Client: Which surface of the putative mRNA interferase YoeB from Bacteroidota does this nanobody cover?

The target sequence is: MTYNIFVSPIAENDIIRHKKDGQVKIVKKIDQLFSDIENNPFKGIGKPEQLNWYKLSRDSLEMWSRRIDKKHRLIYEVNRESGMVKILSAYGHYDDK

The starting nanobody is: QVQLQESGGGLVQAGGSLRLSCAASGSISSNAVMGWYRQAPGKEREFVATIGRIVEPQYADSVKGRFTISRDNAKNTVYLQMNSLKPEDTAVYYCAVTQIVDKATDEEKTYWGQGTQVTVSS

Predicted complex (target, then binder):
């Protein structure tokens, strides 16, 4: 089963920021992550990790992360019921030490 | 293994156009990102353009607006349409494919073609 990806305005701006900064490797990695998420949002490259410290009111909605590089994470939301993935962020790290 | 073959290079007058092609064969991953790089005499290889499956293409500032990258996934072929060519575009153009070869470590490998000469005369 494949998922459909929707890139939020915030994440789209994050990608534009990487392009503007000349980050060719980062932009390539983001595309590779999108392709892998489209195939399986729960397993694959970037060390997928479910973000369990927030539970939404709907059981089918999950938050996940994947590693872009040392500095940046891809944050996305998976709706199992609709088969949709919403890319929420593609810049920065969620303050994890 | 991935093998790459470029074609479409040649000699063209400034202001002219060329279209490069690169056919990829072998084990091409669904996460493969394709691109073009170039190397002029006495200079280091430099980025020209990349195209993935989903994210919009990325271009070097020096070619933006003049070059267009595209891909045909059924043929595993990437193209570079080069318009408004300048003598500064003279270089050997290399096709590249970058893909993840180990999902556990995110290890990637870049495969390179042999290159095709583009010469832009004034």
């Amino acid at each position: 089963m494949t998922y459909n990806i929707f890139v939020s305005p915030i994440a789209e701006n994050d990608i534009i920021r990487h392009k503007k900064d000349g980050q060719v490797k980062i932009v390539k990695k983001i595309d590779q992550l999108f392709s892998d998420i489209e195939n399986n949002p729960f397993k694959g490259i970037g060390k997928p990790e479910q973000l369990n410290w927030y539970k939404l009111s709907r059981d089918s909605l999950e938050m996940w992360s994947r590693r872009i590089d040392k500095k940046h994470r891809l944050i996305y939301e998976v709706n199992r019921e609709s088969g949709m993935v919403k890319i929420l962020s593609a810049y920065g790290h969620y303050d994890d030490k | 293994q991935v093998q790459l073959q470029e074609s479409g290079g040649g000699l063209v007058q400034a202001g002219g156009s060329l279209r490069l092609s690169c056919a990829a064969s072998g084990s091409i991953s669904s996460n493969a990102v394709m691109g073009w790089y170039r190397q002029a005499p006495g200079k280091e290889r430099e980025f020209v353009a990349t195209i993935g499956r989903i994210v919009e293409p990325q271009y070097a500032d020096s070619v933006k607006g003049r070059f267009t990258i595209s891909r045909d996934n059924a043929k595993n072929t990437v193209y570079l349409q080069m318009n408004s060519l300048k003598p500064e575009d003279t270089a050997v153009y290399y096709c590249a494919v970058t893909q993840i070869v180990d999902k556990a470590t995110d290890e990637e490998k870049t495969y390179w073609g042999q290159g095709t000469q583009v010469t832009v005369s004034s």

Consultant: Mostly a helical face, spanning target Lys19 to Glu38, and the loop around Ile45. It mixes hydrophobic side chains with charged ones such as Lys28, Lys29, Asp31 and Asp36. Numbering runs sequentially along each chain, without an antibody scheme. Every structure and outcome here comes from prediction, and none from an assay. Each design is compared with the parent, the best design so far.

Client: What happens with binder substitutions N31F in CDR1, Q58I in CDR2 and D106H in CDR3?

Consultant: Predicted binding is much weaker. In the parent, Asn31 rests on target Gln32, and Gln58 on target Lys19, Val24 and Val27. Asp106 forms a salt bridge with target Lys29, touches Ile45 and hydrogen-bonds to the Gly46 backbone. The variant has no reliable placement, so the cause is uncertain, though histidine does remove the charge facing Lys29.

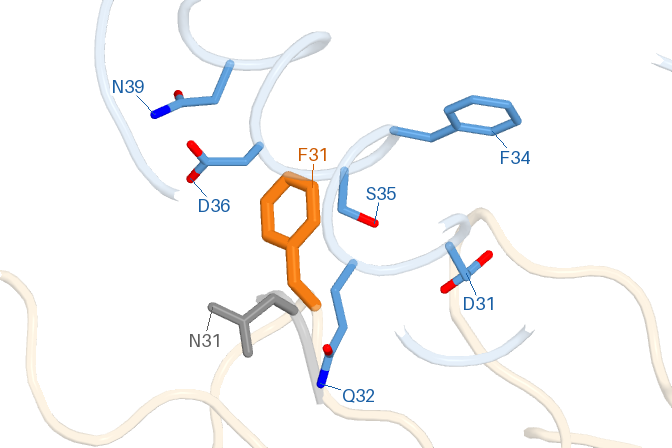
N31F is overlaid on the parent's pose near target Gln32 and Ser35, with the old side chain gray, the new one orange and target residues blue. The close-ups each come from a single predicted structure, whose polar contacts are dashed; the text counts only contacts that most of the models share.

Client: And T50M in CDR2, with D106A?

Consultant: Computed binding drops sharply, and the docking becomes uncertain. Binder Thr50 lies against target Lys28, where methionine may be too long. Alanine at 106 can supply neither the salt bridge nor the side-chain hydrogen bond.

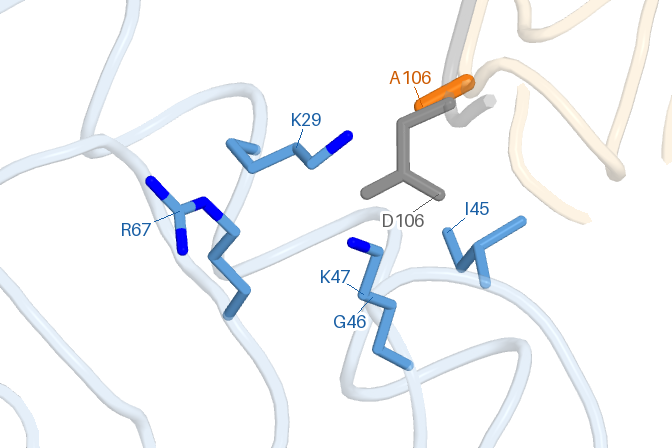
D106A is shown with target Lys29, Ile45 and Gly46.

Client: How about V33I in CDR1 and A104D in CDR3?

Consultant: They come out far behind in the prediction. Binder Val33 sits against target Lys28 and Gln32, while Ala104 only grazes target Lys47. An extra carbon and an acid near a lysine both look harmless, and with no dependable complex, the contacts leave this unexplained.

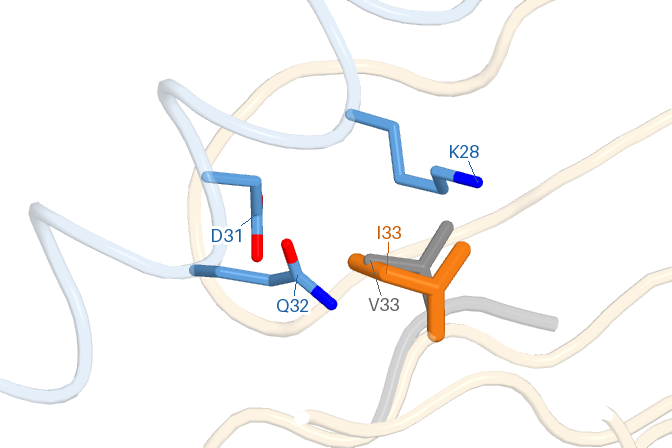
V33I is shown with target Lys28, Asp31 and Gln32.

Client: What do V55N in CDR2 and D106I do?

Consultant: The pair is predicted to impair binding severely, leaving no clear binding mode. Binder Val55 nestles against target Ile30, Asp31 and Phe34, and its backbone hydrogen-bonds to Asp31. Asparagine puts a polar group in that largely greasy spot, while isoleucine takes away the acid facing Lys29. Either could be costly.

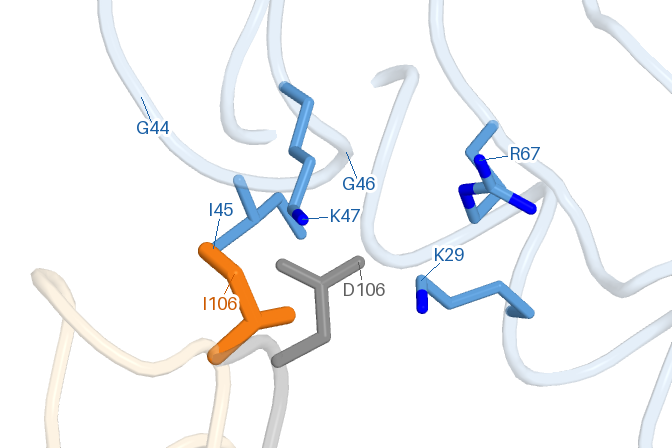
D106I is overlaid on the parent's pose beside target Lys29, Ile45 and Gly46.

Client: What about G52P, V55R and Q58R, all in CDR2?

Consultant: Predicted binding falls a long way, and no orientation is trustworthy. Binder Gly52 just brushes target Asp31, but proline could distort the loop. The arginines would bring positive charge to hydrophobic target residues and, at 58, close to target Lys19.

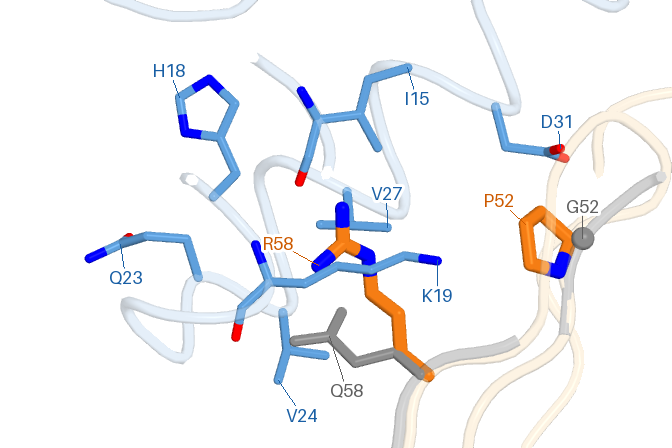
Q58R and G52P are overlaid on the parent's pose near target Lys19, Val27 and Asp31.

Client: How does the design with N31T and, in CDR3, Q99E fare?

Consultant: It is predicted to improve binding and becomes the parent. Binder Thr31 leans on target Gln32 as asparagine did, and Glu99 gives up glutamine's faint contact with that residue. The gains lie elsewhere: the backbone of binder Ser30 hydrogen-bonds to target Ser35, and binder Glu108 forms a salt bridge with target Lys28. Binder Thr98 trades its hydrogen bond to Lys28 for packing. The loops may be settling differently, but neither substitution can be credited alone.

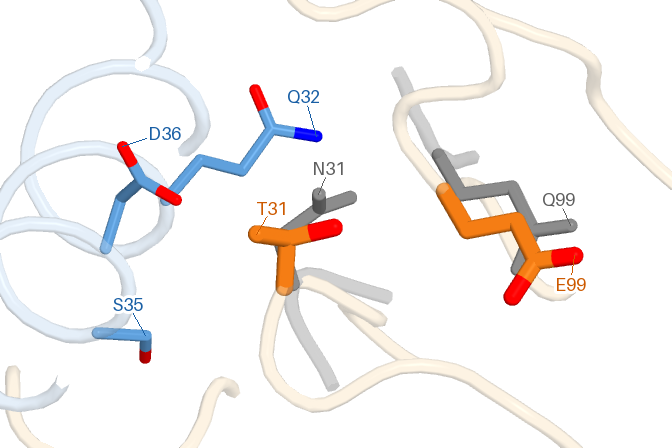
N31T and Q99E are shown with target Gln32, Ser35 and Asp36.

Client: And R53P in CDR2 with K103R in CDR3?

Consultant: Computed binding goes down. Binder Arg103 preserves lysine's salt bridge to target Asp36 and its packing on Gly44 and Ile45. Pro53 touches target Asp31 and Ser35 but loses arginine's salt bridge to Glu38 and its backbone hydrogen bond to Asp31; proline has no amide hydrogen to donate. Binder Glu56 and Pro57 also release target Lys19, so a disturbed CDR2 is the likelier cause.

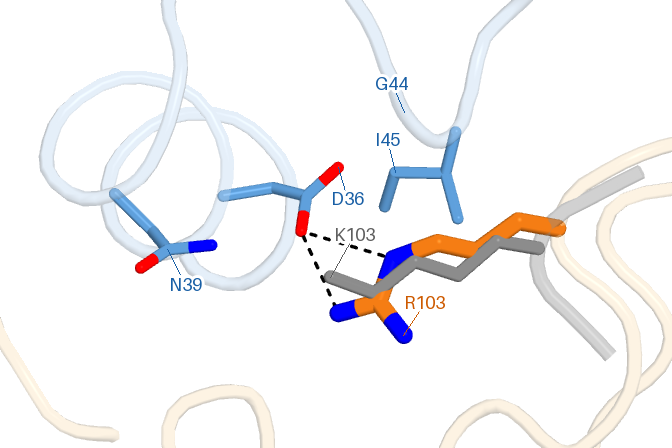
K103R is shown with target Asp36, Gly44 and Ile45.

Client: What is the effect of G52V and V55Q?

Consultant: They are predicted to be very damaging, and the nanobody finds no convincing position. Valine may crowd the spot beside target Asp31 where glycine fits, and glutamine seems a poor partner for target Ile30 and Phe34.

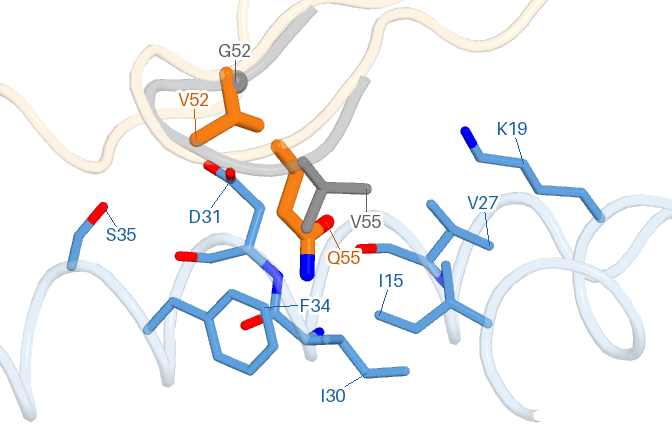
V55Q and G52V are overlaid on the parent's pose near target Ile30, Asp31 and Phe34.

Client: Take V33T, V55N and, in CDR3, E108M.

Consultant: That design falls far behind in the prediction, with its placement unresolved. It makes two hydrophobic binder contacts more polar, at 33 and 55, and removes the acid paired with target Lys28. Their shares of the loss cannot be separated.

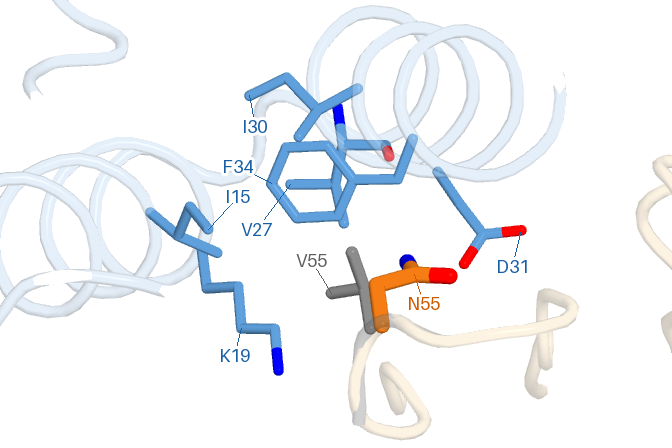
V55N is overlaid on the parent's pose among target Val27, Ile30 and Phe34.

Client: What if G52P is paired with D106I?

Consultant: Predicted binding is far weaker, without a well-defined complex. Proline restricts the CDR2 backbone near target Asp31, and isoleucine cannot reproduce aspartate's bonds to target Lys29 and Gly46. Both have appeared only alongside other substitutions, so neither is singled out.

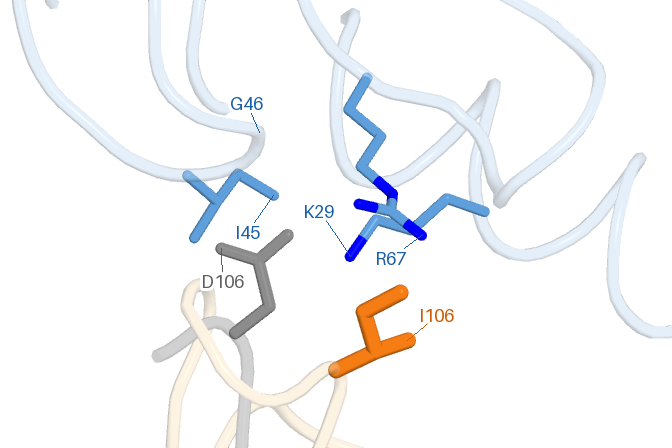
D106I is overlaid on the parent's pose near target Lys29, Gly46 and Arg67.

Client: And V55R with T98W in CDR3?

Consultant: Computed binding goes down steeply, and the arrangement is uncertain. Arginine puts a long, charged side chain where valine meets target Ile30 and Phe34. Tryptophan may be too bulky for the space binder Thr98 fills against target Lys28.

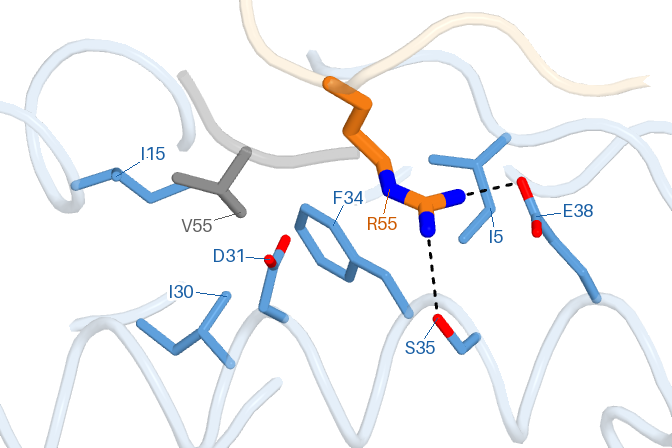
V55R is shown with target Ile30, Asp31 and Phe34.

Client: How do I54F, E56S and Q58V in CDR2 turn out?

Consultant: They come out ahead in the prediction, and all three carry forward. Binder Phe54 keeps the backbone hydrogen bond to target Asp31 and extends isoleucine's packing on Phe34 to Ile5, Ser35 and Glu38. Ser56 retains the backbone bond to target Lys19 and adds one through its side chain. Val58 holds target Lys19 and Val27 but leaves Val24, while binder Val55 shifts from target Ile30 to Val27. The ring's wider coverage and the serine's bond plausibly both help.

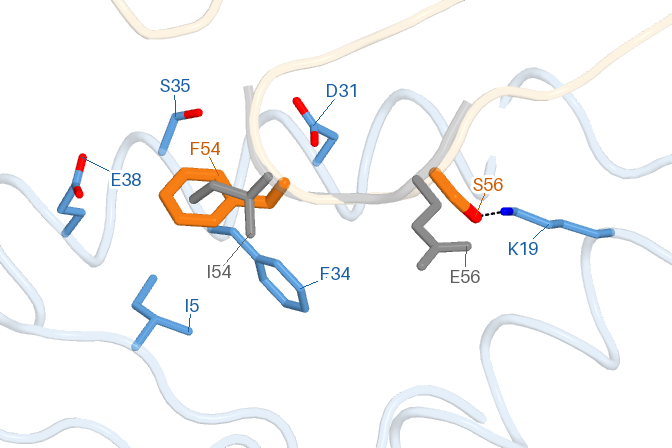
I54F and E56S are shown with target Ile5, Lys19, Phe34 and Glu38.

Client: What about P57Q and V58W in the same loop?

Consultant: Together they are predicted to impair binding greatly. Gln57 loses proline's backbone hydrogen bond to target Lys19 and makes no lasting contact. Trp58 reaches further, adding target Gly22 and Val24, but binder framework residue Phe47 loses Val24, binder Val55 loses Val27, and binder Arg53 drops a hydrogen bond to target Ser35. The large ring may displace its neighbours, or the loop may need proline's rigidity.

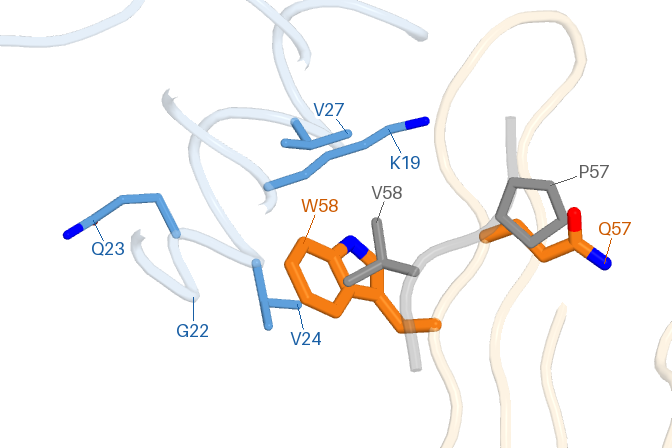
V58W and P57Q are shown with target Lys19, Gly22, Val24 and Val27.

Client: And R53M, F54L and V55Y?

Consultant: Predicted binding weakens drastically, and no pose can be relied on. Methionine cannot make binder Arg53's side-chain bonds to target Ser35 and Glu38, and leucine offers less surface than phenylalanine. Tyrosine may overfill valine's site among target Ile15, Val27 and Phe34.

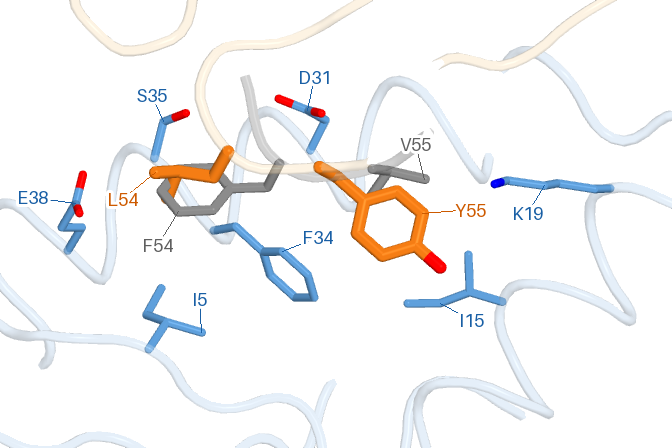
F54L and V55Y are shown with target Ile5, Ile15 and Phe34.

Client: What does K103R do alongside D106S?

Consultant: The combination is predicted to be highly damaging. Binder Arg103 keeps the salt bridge to target Asp36, though its packing narrows to Ile45. Ser106 still touches target Ile45 but loses both the Lys29 salt bridge and the Gly46 hydrogen bond. Binder Arg53 also lets go of target Ser35. The missing acid is the likelier cause, which fits every design that replaces Asp106.

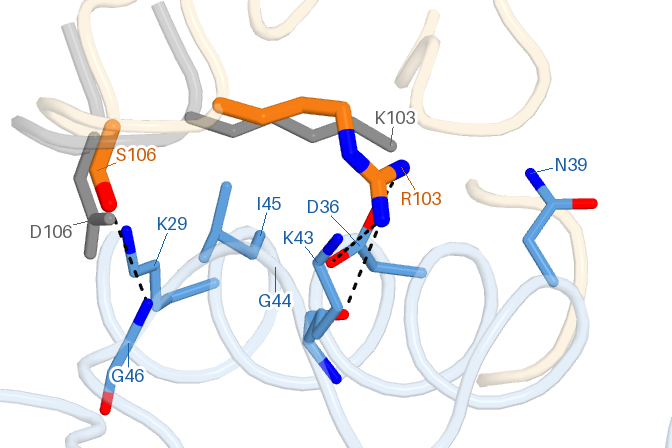
K103R and D106S are shown with target Lys29, Asp36, Ile45 and Gly46.

Client: How about V55I with T98N?

Consultant: Computed binding goes up, and both substitutions are kept. Binder Ile55 retains valine's contacts with target Ile15, Val27, Asp31 and Phe34 and reaches Ile30 as well. Asn98 stays against target Lys28 and hydrogen-bonds to Gln32. Binder Thr31 gains a backbone bond to Gln32, and Phe54 now packs against Asp31. Isoleucine seems to fill the hydrophobic site without polarity or excess bulk, though Asn98 may share the credit.

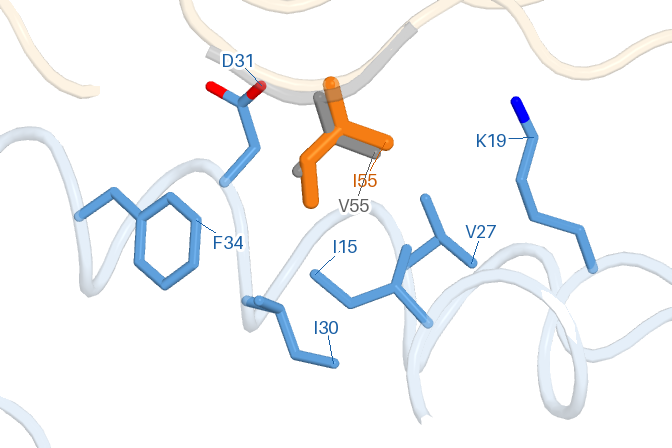
V55I is shown with target Ile15, Val27, Ile30 and Phe34.

Client: Which design is best overall?

Consultant: That one, combining N31T, I54F, V55I, E56S, Q58V, T98N and Q99E. Its predicted binding is much stronger than the starting nanobody's, and its interface is modelled with confidence.

Its sequence is: QVQLQESGGGLVQAGGSLRLSCAASGSISSTAVMGWYRQAPGKEREFVATIGRFISPVYADSVKGRFTISRDNAKNTVYLQMNSLKPEDTAVYYCAVNEIVDKATDEEKTYWGQGTQVTVSS

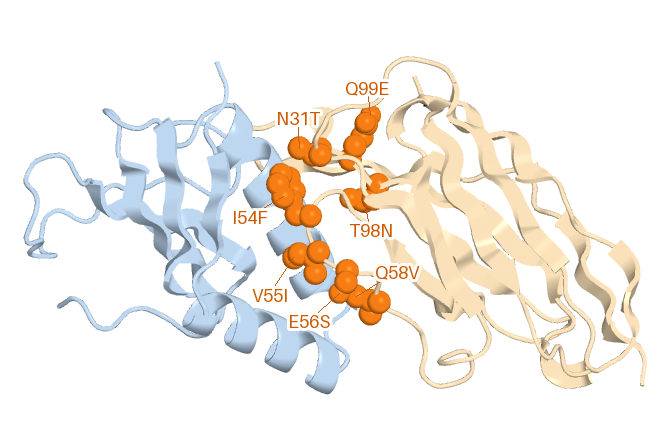
The whole final complex has the target in pale blue, the binder in pale orange and side chains that differ from the start as orange spheres.

Client: So what does this target want from a binder?

Consultant: The predictions favor a hydrophobic CDR2 core: an aromatic ring at binder 54 over target Ile5 and Phe34, and a branched aliphatic side chain at 55 among Ile15, Val27 and Ile30. Backbone hydrogen bonds tie that loop to target Asp31 and Lys19, with Ser56, Pro57 and a compact Val58 beside the lysine. Modest polar side chains at binder 31 and 98 suit target Gln32.

Around this core they favor matched charges: binder Arg53 with target Glu38, Lys103 with Asp36, Glu108 with Lys28, and especially Asp106 with Lys29.

They disfavor losing the acid at 106, polar or oversized residues at 55, replacing Gly52, proline at 53, and tryptophan at 58 or 98. Since every design changes several positions at once, these preferences are inferred from combinations.